The surface that this nanobody covered on the general secretion pathway protein GspF, from a gammaproteobacterium, was largely helical, with acidic side chains set among small alanines and aromatic rings. Every structure and effect described here came from computational prediction, and none was confirmed by experiment.

Target sequence: MAIRNRARNEEEFIYLINQALDEIFDLRAAIEYDEEFMDNAAMIVEPLNNGLTRLLNAVKSGEYKIGEGDYIEFLHILKNTDQRAIPFWSVLKLILDTHNKGYQEEE

Starting nanobody: QVQLVESGGGLVQAGGSLRLSCAASGFTHRPQVMAWYRQAPGKEREWVAAIIRIGGRTKYADSVKGRFTISRDNAKNTVYLQMNSLKPEDTAVYYCYVKSRGDYWGQGTQVTVSA

Predicted starting complex, target first:
Amino acid sequence: MAIRNRARNEEEFIYLINQALDEIFDLRAAIEYDEEFMDNAAMIVEPLNNGLTRLLNAVKSGEYKIGEGDYIEFLHILKNTDQRAIPFWSVLKLILDTHNKGYQEEE
Amino acid sequence: QVQLVESGGGLVQAGGSLRLSCAASGFTHRPQVMAWYRQAPGKEREWVAAIIRIGGRTKYADSVKGRFTISRDNAKNTVYLQMNSLKPEDTAVYYCYVKSRGDYWGQGTQVTVSA
Repeated sequence: MAIRNRARNEEEFIYLINQALDEIFDLRAAIEYDEEFMDNAAMIVEPLNNGLTRLLNAVKSGEYKIGEGDYIEFLHILKNTDQRAIPFWSVLKLILDTHNKGYQEEE
Repeated sequence: QVQLVESGGGLVQAGGSLRLSCAASGFTHRPQVMAWYRQAPGKEREWVAAIIRIGGRTKYADSVKGRFTISRDNAKNTVYLQMNSLKPEDTAVYYCYVKSRGDYWGQGTQVTVSA
């Protein structure tokens, strides 16, 4: 009995990355309406956007190989970030798990 | 396809109430910011209220504070605007708005408040 924890293939991986990018853009938009509430979020928006964009481009170009390179290094900034400040934490975790463990179909 | 569908507009007497709804569909995620804007004849479109998904935060234009309440149903991806103590100056076309990787607008719903 499997609980799905990562992308099954490249297409699903690209979908997760785009979902995360949409969430990042939305978080940036939310800061425009309420900066006080979003103090910690403001500090992570740009690093996440840059890292996710780089990963996405590499996957789409074929340069990315699952589990290789430094494409998910930007996610280490989450070690010092309260999970509750990132409403899409689960999406980032699925991306991280996909990189570290490979596509789910192999299990 | 992204789609925003407003409903609930109409004609109401001053002092009355209306509840506007906006159903959002076609987004890959639940939008973080959903808002209402309005445009009266001969005037520029103006912001009315916004609701931010994280923290459940709401913001209002000064002209509507205490009379209007924005809320959302996250399960339905629907935003509401409860308008109480309506005044003739609230007469406008009300637009649903979602800010994401683009600007998404509904077609608008007419609200007319008679004296």

Residues are numbered sequentially along each chain, not by an antibody scheme. At the outset, the binder's CDR1 and CDR3 loops met the target's acidic Asp22, Glu23 and Asp26, while CDR2 reached across the target's Tyr33, Asp34 and Phe37. The starting nanobody served as the first running best.

## Design 1: Pro31Ile/Gly55Asn

The binder's Pro31, in CDR1, grazed the target's Asp26, and Gly55, in CDR2, grazed Phe37. The binder bearing both swaps was predicted to stick about as well as the running best, which stayed in place. Asn55 rested against Phe37, while Ile31 found no lasting partner. The binder's Arg30 gained salt bridges to the target's Glu23 and Asp26 as its neighbor His29 lost its hold, so gains and losses may have cancelled.

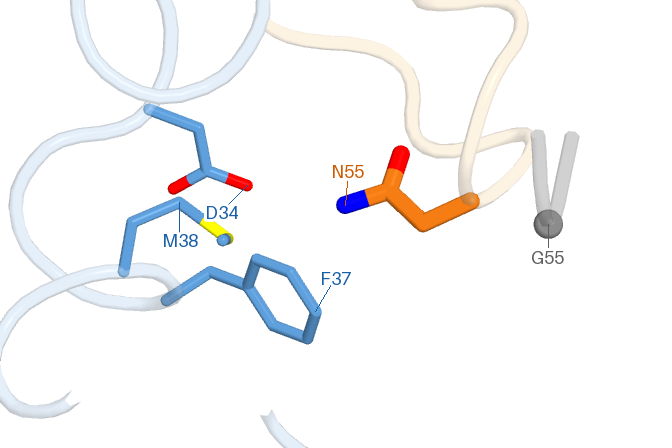
Gly55Asn near the target's Asp34, Phe37 and Met38, with the old binder laid onto the new pose (old side chain gray, new one orange, target residues blue). Each close-up shows one of several predicted models, with close polar atoms joined by dashes; a bond that most other predictions lack is treated as absent in the text.

## Design 2: Gln32Tyr/Ile52Phe

Gln32, in CDR1, lay against the target's Asp26 and Ala30, with a backbone hydrogen bond to Asp26. Ile52, in CDR2, touched the target's Tyr33 and Asp34. The binder with these swaps was expected to bind far more avidly, and became the running best. Tyr32 hydrogen-bonded to the target's Glu23 and spread over Asp26, Leu27, Ala30 and Pro87, while Phe52 extended its reach to Phe37 and Met38. The broad rings probably buried more nonpolar surface, though their contributions could not be separated.

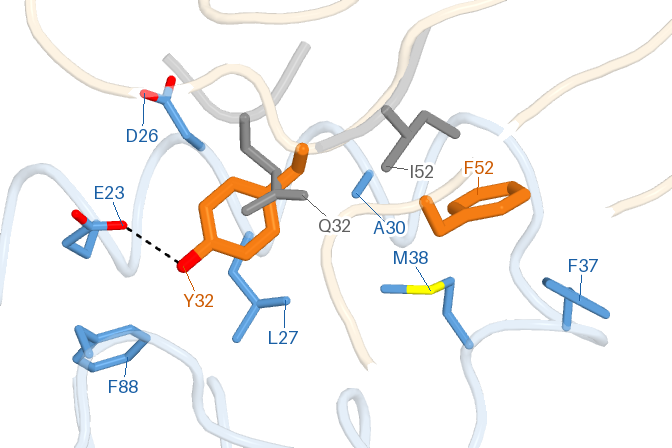
Gln32Tyr/Ile52Phe with the target's Glu23, Asp26, Leu27, Ala30, Phe37, Met38 and Phe88.

## Design 3: Phe52Ile/Arg57Asn

Phe52 covered the target's Tyr33, Asp34, Phe37 and Met38. Arg57, also in CDR2, leaned on Phe37 and hydrogen-bonded to its backbone. According to the structural model, the swaps sharply decreased binding, and they were dropped. Ile52 kept only Met38, and Asn57 touched Phe37 without the hydrogen bond. Both replacements plausibly lacked the necessary reach.

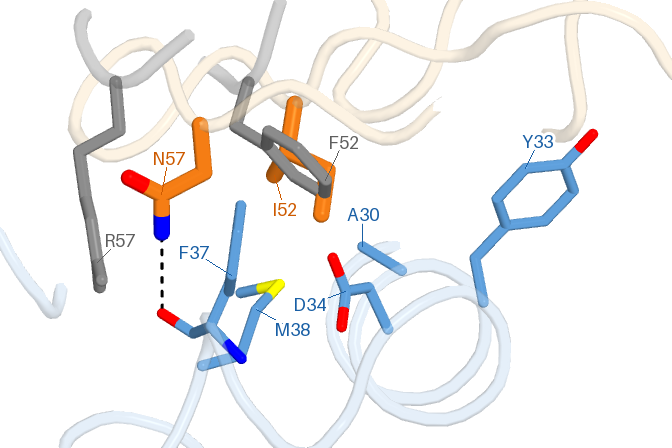
Phe52Ile/Arg57Asn with the target's Ala30, Tyr33, Asp34, Phe37 and Met38.

## Design 4: Tyr32Lys/Ile54Val

Tyr32 bonded to the target's Glu23 and covered the surface beside it, while Ile54, in CDR2, touched the target's Met38 and Pro87. The binder bearing this pair was predicted to stick far worse than the running best and was set aside. It could not be placed reliably, so no contacts explained the result. A lysine might seem suited to an acidic patch, but it lacks a ring's flat face, and valine offers less nonpolar surface than isoleucine.

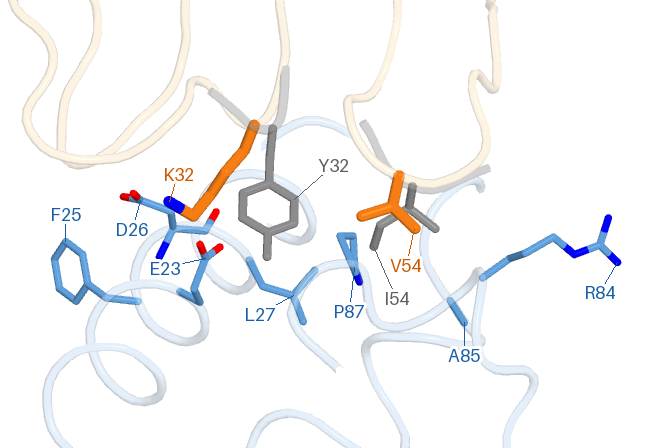
Tyr32Lys/Ile54Val laid onto the earlier design's pose, near the target's Glu23, Asp26, Leu27 and Pro87.

## Design 5: Ala35Val/Tyr97Met

The binder's Ala35, in CDR1, only brushed the target's Tyr33, whereas Tyr97, in CDR3, rested against it. The binder with these swaps was expected to bind far less avidly than the running best, which was retained. Its placement was uncertain. Losing the ring at 97 or adding bulk at 35 could have spoiled the fit around that target tyrosine.

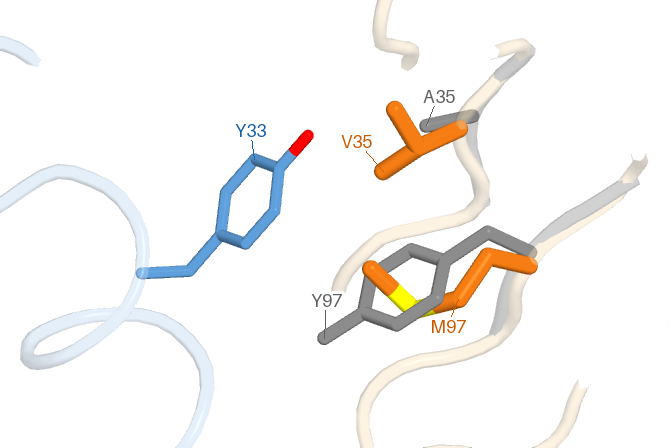
Ala35Val/Tyr97Met laid onto the earlier design's pose, beside the target's Tyr33.

## Design 6: His29Asn/Arg57Ile

His29, in CDR1, lay along the target's Asp22, Glu23 and Asp26 and hydrogen-bonded to the last. Arg57 held the backbone of the target's Phe37. In the structural model, the pair greatly decreased binding, and it was not kept. Asn29 made no persistent contact, and Ile57 touched Phe37 but could not donate a side-chain hydrogen bond. The binder's Trp47 also lost its bond to the target's Tyr33, suggesting a loosening across the site.

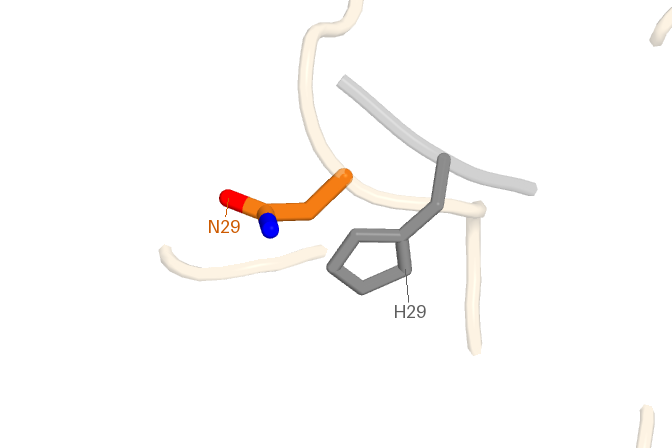
His29Asn, with the old binder laid onto the new pose and no target residue near enough to draw.

## Design 7: His29Tyr/Ser100Asn

His29 and the CDR3 residue Ser100 each hydrogen-bonded to the target's Asp26. The binder bearing both swaps was predicted to stick much worse, leaving the running best unchanged. Tyr29 lay against the target's Gln19, Asp22 and Glu23, while Asn100 merely skimmed Asp26 and Ala29. Neither bonded to Asp26, which may have left its carboxylate short of partners in this arrangement.

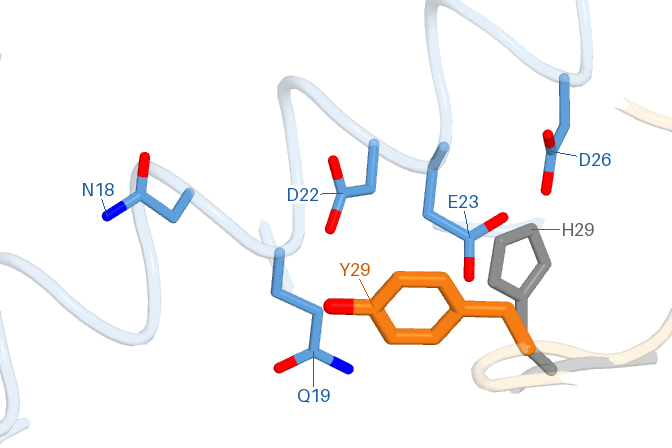
His29Tyr with the target's Asn18, Gln19, Asp22, Glu23 and Asp26.

## Design 8: Phe52Met/Arg57Ile

Phe52 and Arg57 both touched the target's Phe37, with Phe52 also covering Tyr33, Asp34 and Met38. The binder with these swaps was expected to bind less avidly than the running best and was discarded. It settled in a different position, with Met52 against the target's Ala30, Tyr33 and Asp34, and Ile57 against Phe37 without a hydrogen bond. The binder's Arg30 gained a salt bridge to the target's Asp26 as His29 let go. Flexible methionine may have replaced the ring only in part.

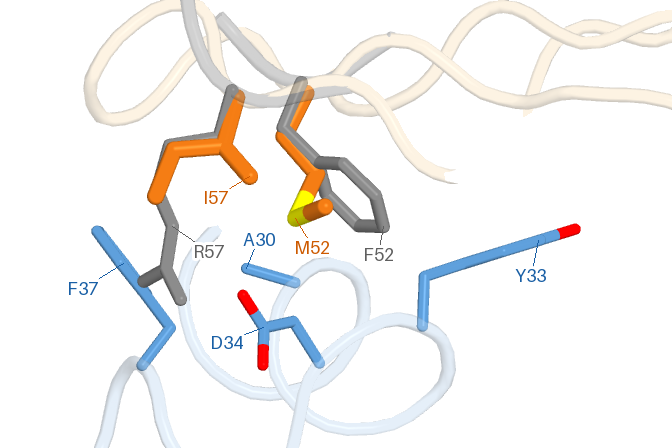
Phe52Met/Arg57Ile near the target's Ala30, Tyr33, Asp34 and Phe37, with the old binder laid onto the new pose.

## Design 9: Arg57Ser/Lys99Arg

Arg57 bonded to the backbone of the target's Phe37, and Lys99, in CDR3, lay against the target's Ala29 and Tyr33. According to the model, the swaps decreased binding steeply, so neither was carried forward. Arg99 formed a salt bridge with the target's Glu32 and a hydrogen bond to the Ala29 backbone. These apparently did not make up for the bonds lost from the binder's position 57 and Trp47.

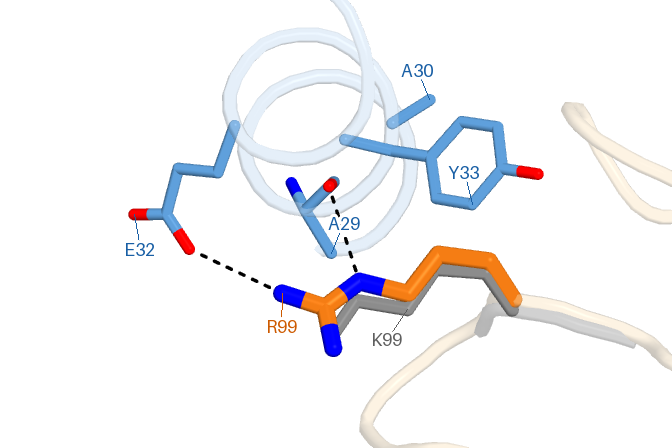
Lys99Arg with the target's Ala29, Ala30, Glu32 and Tyr33.

## Design 10: Gly55His/Tyr97Val

Gly55 lay at the fringe of the target's Arg84, and Tyr97 met the target's Tyr33. The binder bearing these swaps was predicted to stick far worse than the running best and was dropped. No dependable complex emerged. The missing ring at 97 was again a suspect, although histidine at 55 could not be cleared.

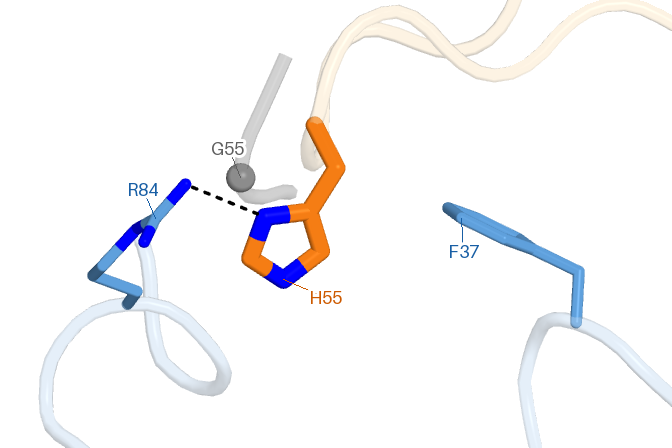
Gly55His near the target's Phe37 and Arg84.

## Design 11: Val33Pro/Arg57Phe

The binder's Val33, in CDR1, sat against the target's Ala30 and Tyr33, while Arg57 held Phe37. The binder with both swaps was expected to bind much less avidly, and the running best stood. The model could not settle on an arrangement. Proline removes a backbone NH and may have distorted CDR1, while phenylalanine lacks arginine's charge and hydrogen-bond donors.

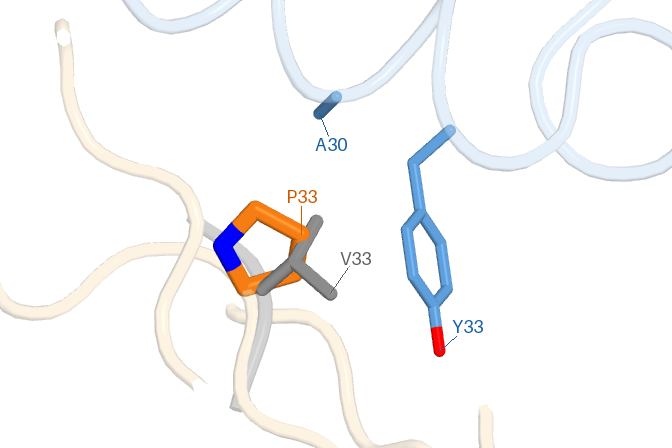
Val33Pro laid onto the earlier design's pose, beside the target's Ala30 and Tyr33.

## Design 12: Gly55Thr/Tyr97Ser

Gly55 made only glancing contact with the target's Arg84, while Tyr97 leaned on the target's Tyr33. According to the structural model, this pair strongly decreased binding, and it was abandoned. The complex was too uncertain to interpret. Serine retained a hydroxyl but no ring, which fitted a need for aromatic bulk at 97 without excluding harm from Thr55.

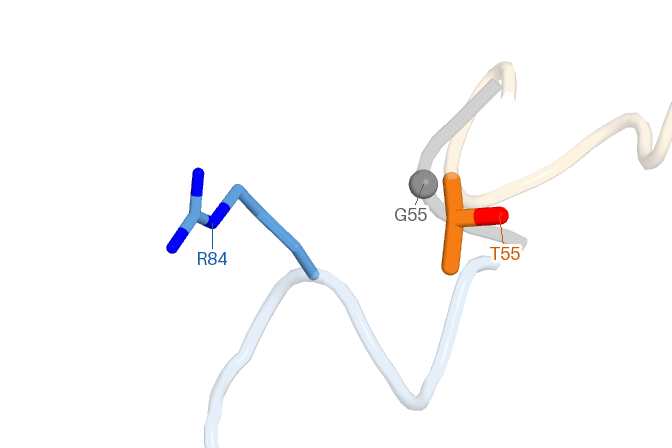
Gly55Thr laid onto the earlier design's pose, near the target's Arg84.

## Design 13: Val33Ile/Gly55Asn

Val33 touched the target's Ala30 and Tyr33, and Gly55 skirted Arg84. The binder bearing these swaps was predicted to stick better and became the running best. It shifted on the target, placing Ile33 against Ala29 and Tyr33, and Asn55 against Phe37. The binder's His29 gave up its acidic partners, but Arg30 formed salt bridges with the target's Asp22 and Glu23, and Tyr32 hydrogen-bonded to Asp22. The gain may have come from this reseating as a whole.

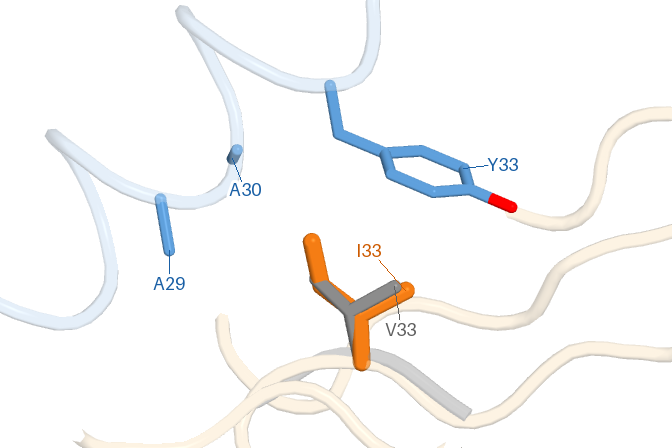
Val33Ile near the target's Ala29, Ala30 and Tyr33, with the old binder laid onto the new pose.

## Design 14: Arg30Tyr/Ala35Glu

Arg30, in CDR1, paired with the target's Asp22 and Glu23, and Ala35 sat just within reach of the target's Tyr33. The binder with these swaps was expected to bind far less avidly than the running best and was not kept. It had no trustworthy placement. The swaps removed a positive charge and added a negative one against an acidic target, and glutamate may also have crowded position 35.

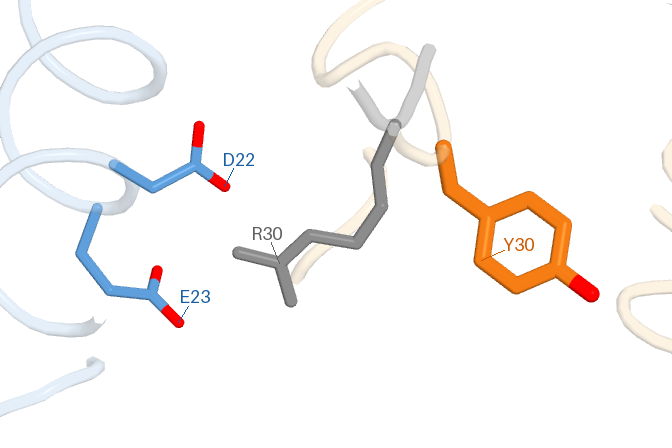
Arg30Tyr laid onto the earlier design's pose, near the target's Asp22 and Glu23.

## Design 15: Tyr32Phe/Phe52Pro

Tyr32 now hydrogen-bonded to the target's Asp22 and covered Phe25, Asp26 and Ala29, while Phe52 rested on the target's Ala30 and Tyr33. In the model, the swaps greatly decreased binding, and the running best remained. No reliable contacts could be read. Either the missing hydroxyl at 32 or the exchange of an aromatic ring for backbone-constraining proline at 52 could have been responsible.

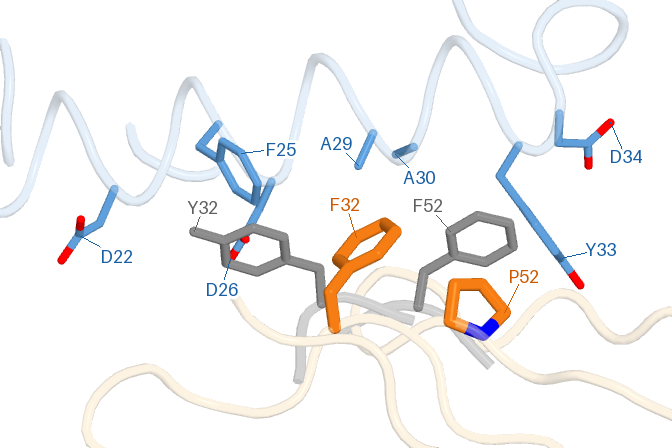
Tyr32Phe/Phe52Pro with the target's Asp22, Phe25, Asp26, Ala29, Ala30, Tyr33 and Asp34.

## Design 16: Arg30Tyr/Pro31Ile

Arg30 made salt bridges with the target's Asp22 and Glu23, whereas Pro31 had no consistent partner. The binder bearing this pair was predicted to stick better and took over as the running best. Tyr30 lay against both acids and made a backbone hydrogen bond with Asp22, which the binder's His29 also touched again. Arg57 lost contact with the target's Phe37. Ile31 stayed clear of the target, so any contribution probably came through loop shape. Since design 14 also carried Tyr30, its predicted loss pointed to Glu35, unless Tyr30 needed Ile31 beside it.

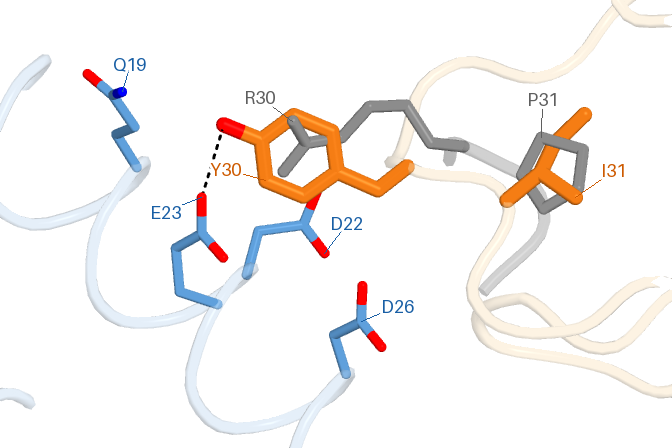
Arg30Tyr/Pro31Ile with the target's Gln19, Asp22, Glu23 and Asp26.

## Design 17: Ile33Val/Tyr97Leu

The binder's Ile33 and Tyr97 both pressed on the target's Tyr33, with Ile33 also touching Ala29. The binder with these swaps was expected to bind far less avidly than the running best and was dropped. Val33 kept the same partners, but Leu97 scarcely reached Tyr33, and the binder's Trp47 exchanged its hydrogen bond to that residue for simple contact. The lost ring seemed the likelier cause, though neither swap was tested alone.

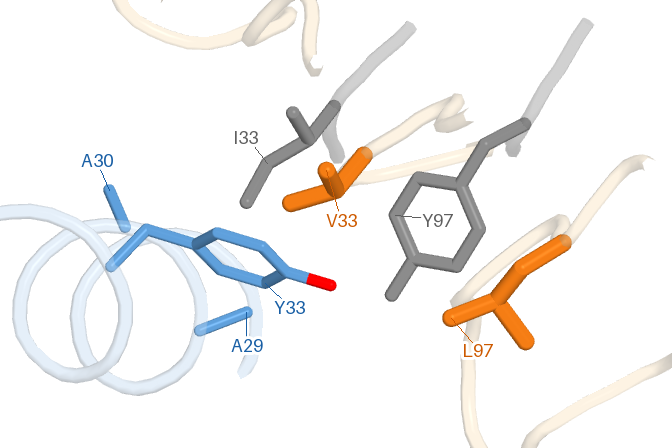
Ile33Val/Tyr97Leu with the target's Ala29, Ala30 and Tyr33.

## The resulting binder

Design 16 was the overall best, carrying Arg30Tyr/Pro31Ile/Gln32Tyr/Val33Ile/Ile52Phe/Gly55Asn. Its interface was modelled with confidence, and its predicted binding was far better than that of the starting nanobody.

Final sequence: QVQLVESGGGLVQAGGSLRLSCAASGFTHYIYIMAWYRQAPGKEREWVAAIFRINGRTKYADSVKGRFTISRDNAKNTVYLQMNSLKPEDTAVYYCYVKSRGDYWGQGTQVTVSA

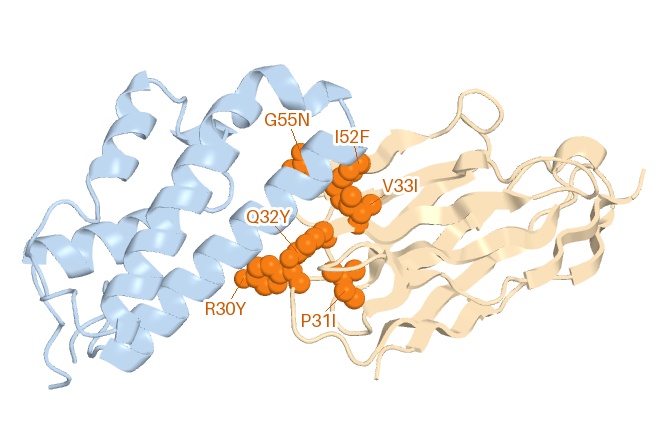
The whole final complex, with the target pale blue, the binder pale orange and the side chains that differ from the start as orange spheres.

The predictions favored a binder that enclosed the target's Tyr33, with aromatic Phe52 and Tyr97, aliphatic Ile33, and hydrogen bonds from the framework's Tyr37 and Trp47. Along the target's Asp22 to Asp26 stretch, they favored tyrosines at binder positions 30 and 32, combining broad contact with hydrogen bonding. Long, basic side chains met the target's acids: Arg101 at Asp22, Arg53 at Glu23 and Asp26, and Arg57 and Lys59 at Asp34. The binder's Ile54 supplied nonpolar contact with the target's Leu27, Pro87 and Phe88, and Asn55 lay against Phe37.

Because swaps always came in pairs, the cautions rest on recurring patterns. The predictions disfavored every design that gave up the binder's Tyr32, Phe52, Arg57 or Tyr97, replaced His29, or enlarged Ala35, as well as those that put proline at 33 or 52. Overall, they favored aromatic rings laid against the helical face, backed by positive charges within reach of its acids.